The target is ribosome-binding factor A from Gammaproteobacteria.

Target sequence: MNEEVSRPTRVALEIRKTLMEILHRDTKDPRLEKVNITECKISKDLSIATVYFTIIGVNEKDQPAQDAIKALEKAKGFFRSEIGKRMNLRITPEVRFFYDTVAENASHIEELIFKALHQKK

Starting binder: SERLRRYEERFERLQERFKEAYEARRFDETLAVHRELKQVQDERVELADEIIENNPDVDPKVKEEFREFKRRLRQ

All structures and binding effects here are computed predictions, so experiments might show something different.

## Design 1: E8Q + E65T

What happens when E8Q + E65T removes two negative charges from the binder?

Prediction: The pair is expected to be neutral, and the starting binder remains the baseline. In helix 1, Gln8 ends a like-charge pairing with target Glu110. In helix 3, Thr65 keeps contact with target Leu112 but gives up the salt bridge to Lys115. The effects may cancel, or both may be small.

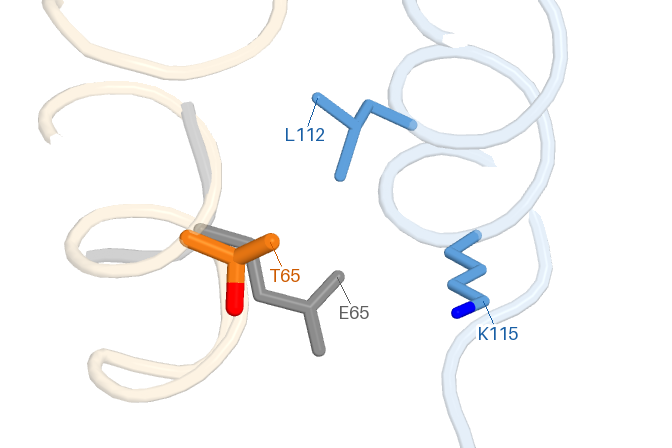
E65T near target Leu112 and Lys115, with the old side chain gray, the new one orange and target residues blue. The close-ups each come from a single predicted structure, whose polar contacts are dashed; the text goes by what most predictions agree on, which may be fewer bonds.

## Design 2: F18S + E65K + L73H

How does the binder respond to F18S + E65K + L73H?

Prediction: Computed affinity is about the same, so the baseline stands. Ser18 loses the phenylalanine's hold on target Asn36 and Thr38, Lys65 cannot pair with target Lys115, and His73 only grazes target Asn105. Binder Tyr22 gains contacts along target Glu33 to Val35, which may compensate.

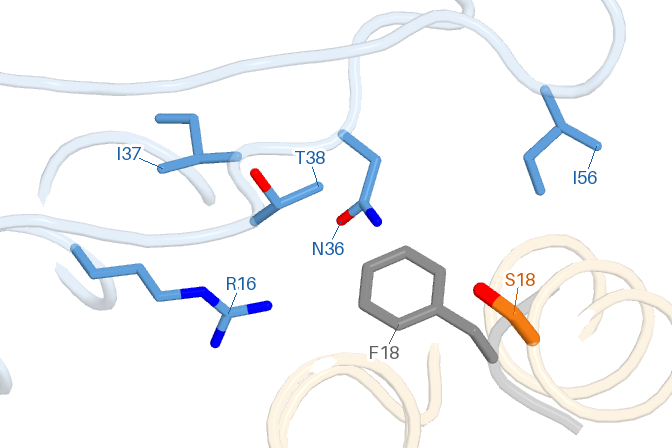
F18S beside target Asn36, Thr38 and Ile56.

## Design 3: E8R + V40A

Does E8R + V40A, which includes a charge reversal, make a difference?

Prediction: Affinity is expected to hold steady, and neither mutation is kept. Arg8 turns a like-charge pairing with target Glu110 into a salt bridge, while binder position 40 has no lasting target contact either way. The bridge may be worth little, or be offset by lost contacts with target Val102 and Ala106.

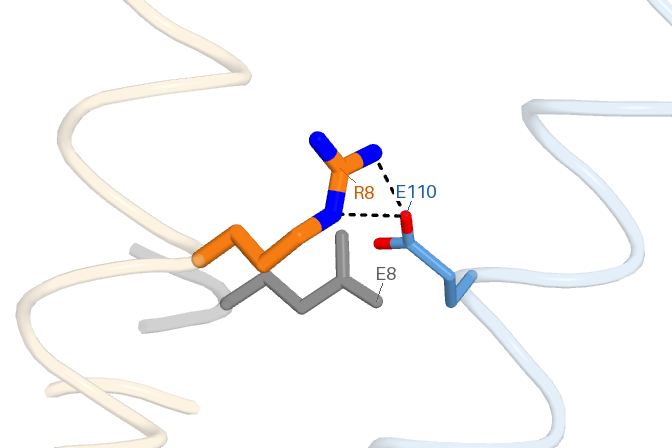
E8R opposite target Glu110.

## Design 4: Y22K + F27E + T30N

What does Y22K + F27E + T30N do around the turn between binder helices 1 and 2?

Prediction: This is expected to be a much weaker binder, and it is dropped. Binder Tyr22 and Phe27 cover target Met20 in the baseline, while Thr30 and the Phe27 backbone hydrogen-bond to target Arg16. None of the replacements holds a steady contact, and the binder shifts position. Charged side chains probably suit the nonpolar Met20 patch poorly, though no single mutation can be blamed.

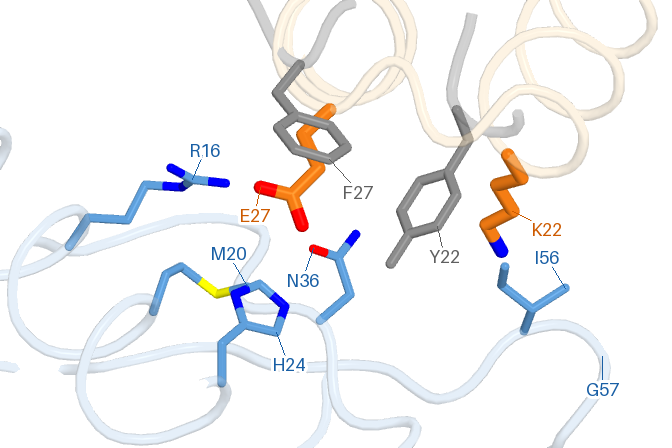
Y22K and F27E near target Arg16, Met20 and His24, with the old binder overlaid on the new pose.

## Design 5: D28Y + T30L

How does D28Y + T30L, at the start of helix 2, affect binding?

Prediction: It is expected to reduce affinity sharply, leaving the baseline in place. Tyr28 loses the aspartate's salt bridge to target Lys17. Leu30 lacks the threonine's hydroxyl, loses the hydrogen bond to target Arg16 and merely brushes Asn36. These basic target residues appear to need polar partners.

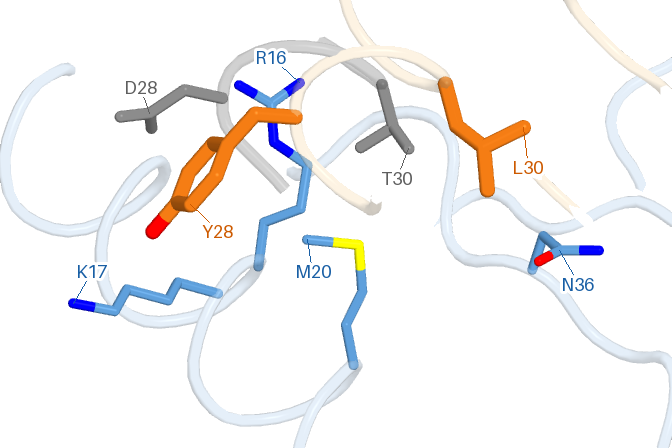
T30L and D28Y with target Arg16, Lys17, Met20 and Asn36.

## Design 6: Y22F + R44Q

What follows when Y22F + R44Q removes a hydroxyl and a positive charge?

Prediction: The pair is predicted to be beneficial and becomes the baseline. Phe22 gives up a hydrogen bond to the target's Val35 backbone but extends its reach from Met20 and Asn36 to His24, Lys34, Val35 and Ile56. The ring may settle in more fully without its hydroxyl. In helix 2, Gln44 trades a salt bridge with target Glu110 for a hydrogen bond to the Ala106 backbone. Either mutation could supply the gain.

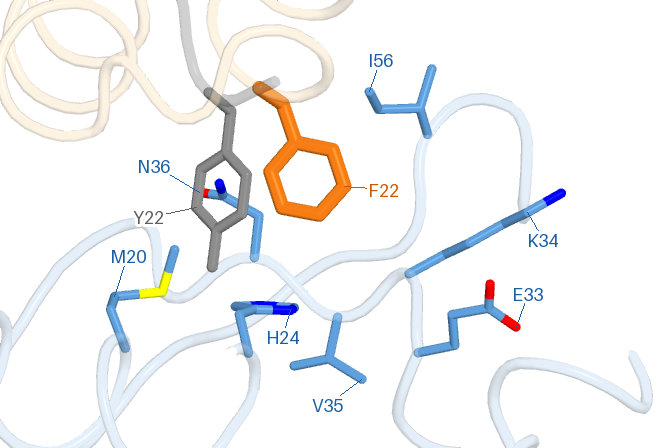
Y22F among target Met20, His24, Lys34, Val35, Asn36 and Ile56.

## Design 7: Q15Y + F69L

Q15Y + F69L adds a ring to helix 1 and takes one from helix 3. What is the net effect?

Prediction: The mutations are expected to enhance affinity, and both are carried forward. Where Gln15 hardly reaches target Ala103, Tyr15 rests against it and Ile56 and hydrogen-bonds to the Gly57 backbone. Leu69 retains target His108 and Ile109 but loses Asn105. The tyrosine is a plausible source of the gain, although it is not tested alone.

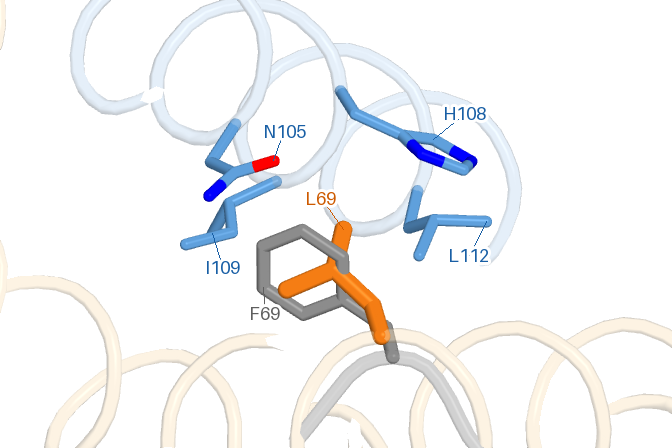
F69L facing target Asn105, His108, Ile109 and Leu112.

## Design 8: F18L + F27W + H34L

What comes of replacing three aromatic residues through F18L + F27W + H34L?

Prediction: Modelled affinity is far lower, so the design is set aside. Leu18 loses the ring's contacts with target Asn36, Thr54 and Ile56, and Leu34 loses the histidine's hydrogen bond to target Asp100. Trp27 leaves target Arg16, Met20 and His24 for Lys17. Together, these changes seem to loosen the whole region.

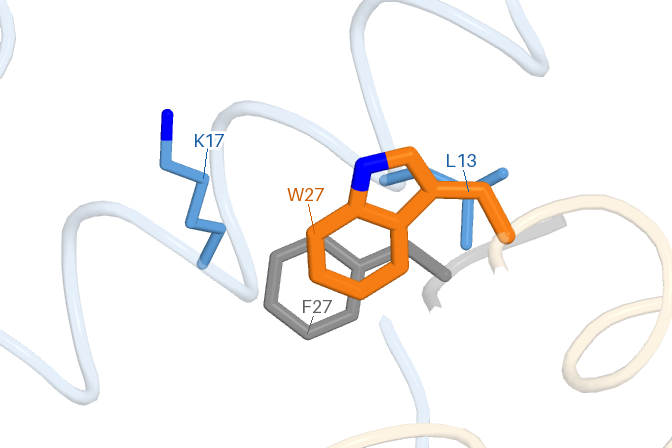
F27W near target Leu13 and Lys17, with the old binder overlaid on the new pose.

## Design 9: F27W + D57E

How does the same tryptophan fare in F27W + D57E?

Prediction: This combination is predicted to be neutral and is not adopted. Trp27 now preserves the backbone hydrogen bond to target Arg16 and the contacts with Met20 and His24. In the binder's loop, Glu57 loses backbone hydrogen bonds to target Gln119 and Lys121. The tolerance for tryptophan suggests that design 8 suffers from its other mutations, or from their combination with it.

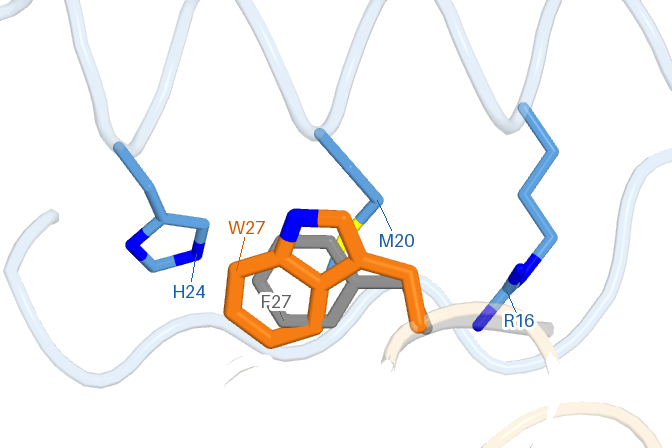
F27W beside target Arg16, Met20 and His24.

## Design 10: H34N + L69F

What if H34N + L69F changes the helix 2 histidine and restores the helix 3 ring?

Prediction: A weaker binder is expected, and the baseline is unchanged. Phe69 adds contacts with target Asn105 and Leu112. Asn34 hydrogen-bonds to the target's Thr38 backbone but loses the bond to Asp100. That loss, shared with design 8, may matter, though the ring could also contribute.

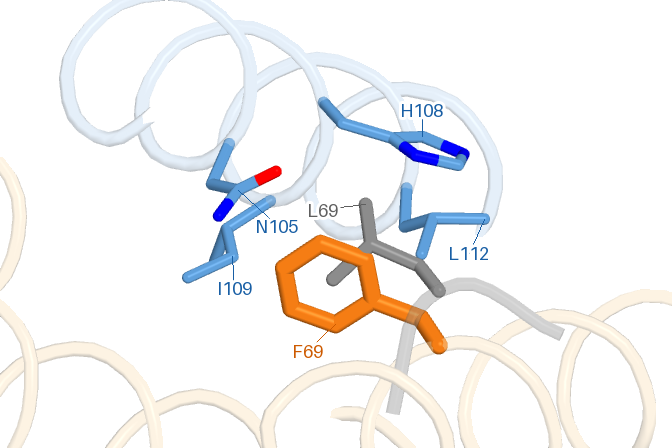
L69F against target Asn105, His108, Ile109 and Leu112.

## Design 11: E8N + V62L

Does E8N + V62L change the picture?

Prediction: Expected affinity stays level, so neither mutation is retained. Asn8 hydrogen-bonds to target Glu110, and the longer Leu62 reaches target Ala116 as well as Lys115. Binder Glu65 meanwhile loses its salt bridge to that lysine, possibly offsetting the gains.

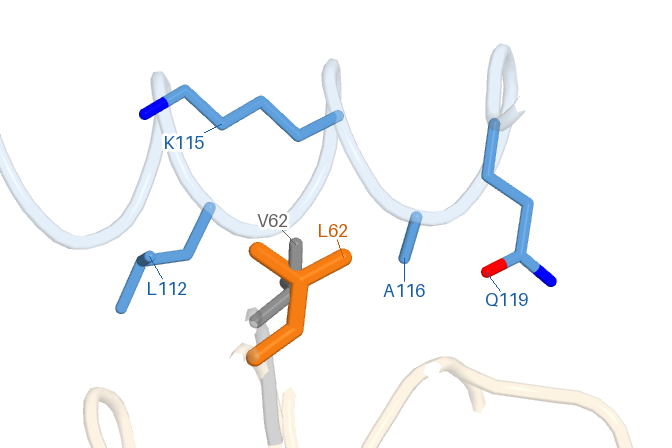
V62L near target Leu112, Lys115, Ala116 and Gln119.

## Design 12: F22M + Q44Y

Where does F22M + Q44Y leave the binder?

Prediction: The pair is predicted to be deleterious and is discarded. Tyr44 extends from target Ile109 to Glu110 and Ile113. Met22, however, keeps only target Asn36, losing Met20, His24, Lys34 and Val35. A flexible chain probably fills this site less well than a flat ring.

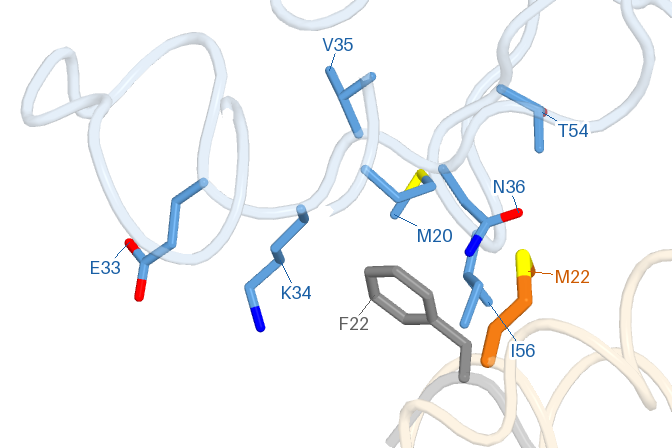
F22M among target Met20, Lys34, Val35 and Asn36.

## Design 13: F11H + V58W

What is the effect of F11H + V58W, in helix 1 and the second loop?

Prediction: Computed affinity is much lower, and the baseline stays. The more polar His11 keeps target Ala106 but loses Ala103. Bulky Trp58 adds target Lys120, while binder Ile51 and Ile52 lose target Ile113. Either mutation may disturb the nonpolar fit along this target helix.

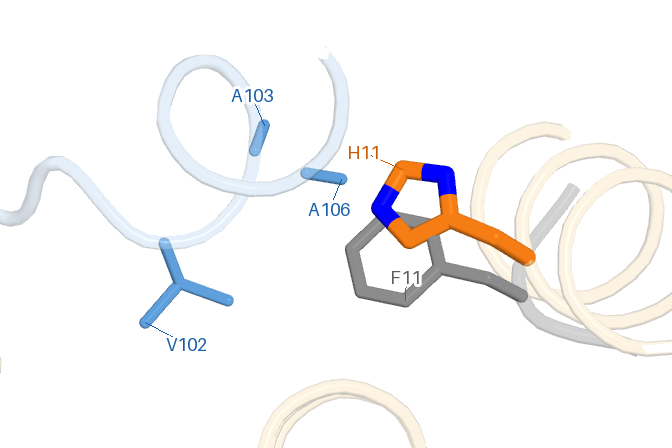
F11H opposite target Val102, Ala103 and Ala106.

## Design 14: T30Y + A48L + I52V

How does helix 2 take the resizing in T30Y + A48L + I52V?

Prediction: The set is predicted to be strongly deleterious and is not kept. Tyr30 hydrogen-bonds to target Asn36 instead of Arg16, and binder Phe22 loses target Lys34 and Val35. Leu48 gains target Leu112, but the shorter Val52 loses both Leu112 and Ile113. The missing bond to target Arg16 echoes design 5, although neither design isolates it.

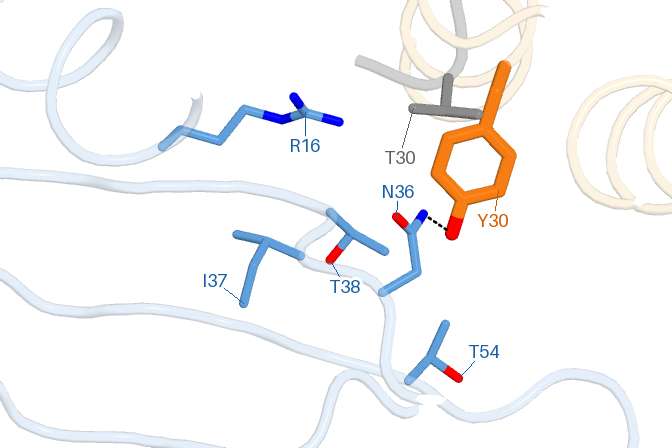
T30Y near target Arg16, Asn36 and Thr38.

## Design 15: A48V + L69N

What does A48V + L69N do to binding?

Prediction: It is expected to reduce affinity, so the baseline holds. Val48 still touches target Ile113, but binder Ile51 and Ile52 no longer do. Polar Asn69 keeps target His108 and loses Ile109. Added bulk at position 48 may push neighbors away, and an amide is probably a poor partner for isoleucine.

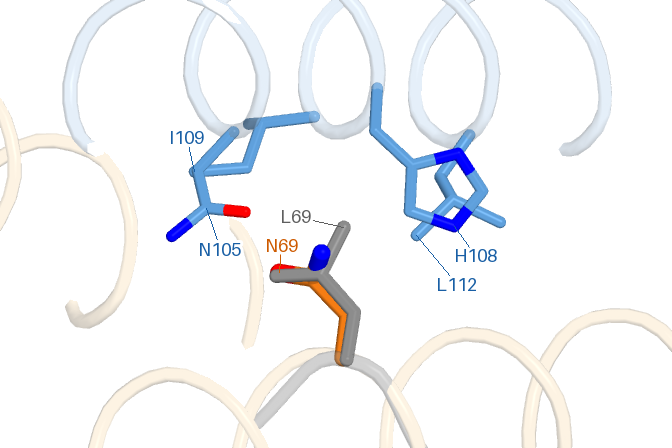
L69N facing target Asn105, His108, Ile109 and Leu112.

## Design 16: E65D + F66Y + L73M

What results from E65D + F66Y + L73M, all in helix 3?

Prediction: This is expected to be a stronger binder, and it becomes the baseline. Met73 reaches target Ile109 in addition to Asn105, and Tyr66 stays against target Leu112. The shorter Asp65 loses a hydrogen bond to target His108 and the salt bridge to Lys115. Extra nonpolar contact may help, but the contacts do not clearly explain the gain.

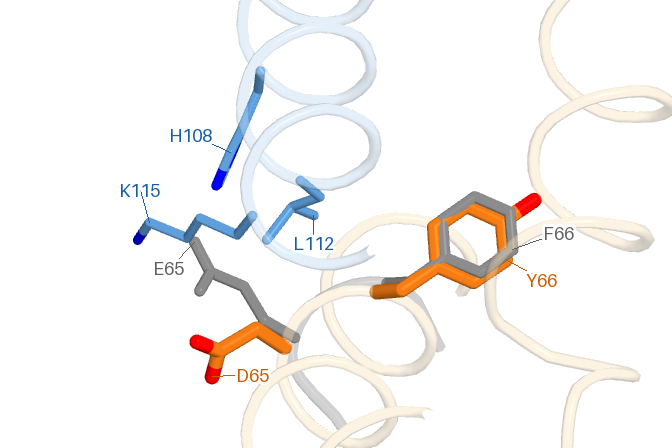
E65D and F66Y beside target His108, Leu112 and Lys115.

## Design 17: E8K + V62I

How does E8K + V62I compare with this baseline?

Prediction: Modelled affinity is similar, and the mutations are left out. Lys8 forms a salt bridge with target Glu110, and Ile62 sits more closely against target Lys115 and Ala116. As before, relieving the like-charge pairing brings no evident benefit, perhaps because water screens these charges.

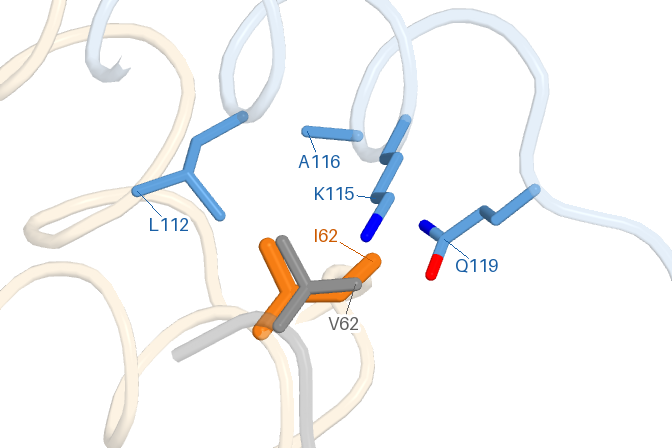
V62I near target Leu112, Lys115, Ala116 and Gln119.

## Design 18: F27W + V62I

What happens when F27W + V62I enlarges two nonpolar side chains?

Prediction: The change is predicted to be neutral, so the baseline remains. Trp27 reproduces the phenylalanine's contacts with target Arg16, Met20 and His24. Ile62 again meets target Lys115 and Ala116, apparently adding little.

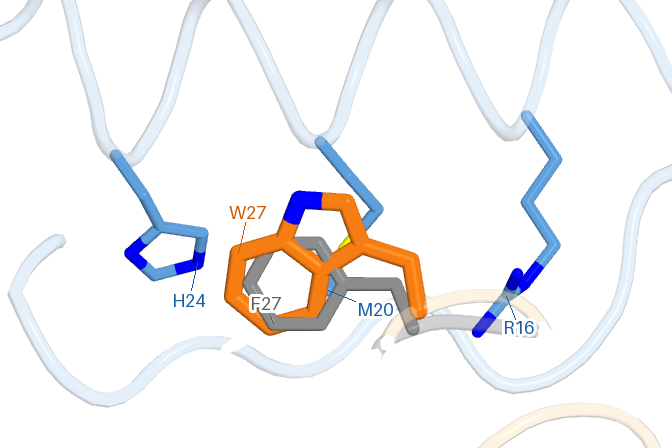
F27W with target Arg16, Met20 and His24.

## The resulting binder

Design 16 is the best overall. It carries Q15Y + Y22F + R44Q + E65D + F66Y + F69L + L73M, and its predicted affinity is far higher than the starting binder's.

Final sequence: SERLRRYEERFERLYERFKEAFEARRFDETLAVHRELKQVQDEQVELADEIIENNPDVDPKVKEDYRELKRRMRQ

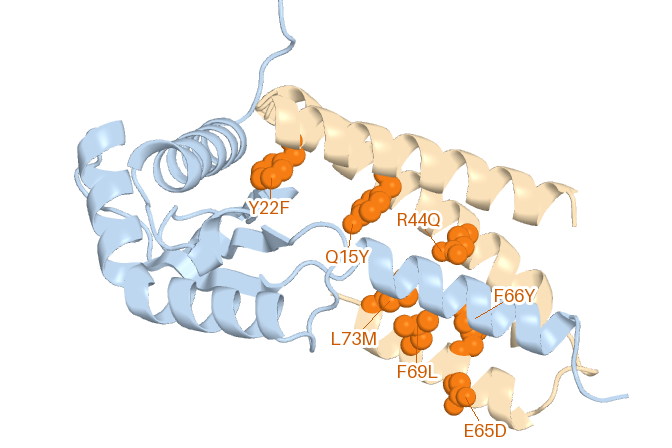
The final complex, with the target pale blue, the binder pale orange and side chains that differ from the start as orange spheres.

## What this target wants

Because the mutations come in groups, preferences at single positions are inferences. The predictions favor an aromatic face on binder helix 1: Phe11 against target Val102, Ala103 and Ala106, Tyr15 reaching target Ile56 and Gly57, and Phe22 between target Met20 and the Lys34 to Asn36 stretch. Binder Phe18 covers the target's strands, though serine is tolerated in one early design. Position 27 can take phenylalanine or tryptophan over target Met20 and His24.

In helix 2, they favor polar partners: binder Thr30 for target Arg16, His34 for target Asp100, and possibly Gln44 for the target's Ala106 backbone. Along target Ile109, Leu112, Ile113 and Leu117, they favor a largely nonpolar binder surface, with a small Ala48 alongside Ile51, Ile52, Tyr66, Leu69 and Met73.

Predicted affinity falls in designs that put charges at binder positions 22 and 27, replace Thr30 or His34, enlarge Ala48, or make positions 11 or 69 polar. Added contacts at positions 8 and 62 bring no predicted gain, and the salt bridges to target Glu110 and Lys115 appear dispensable.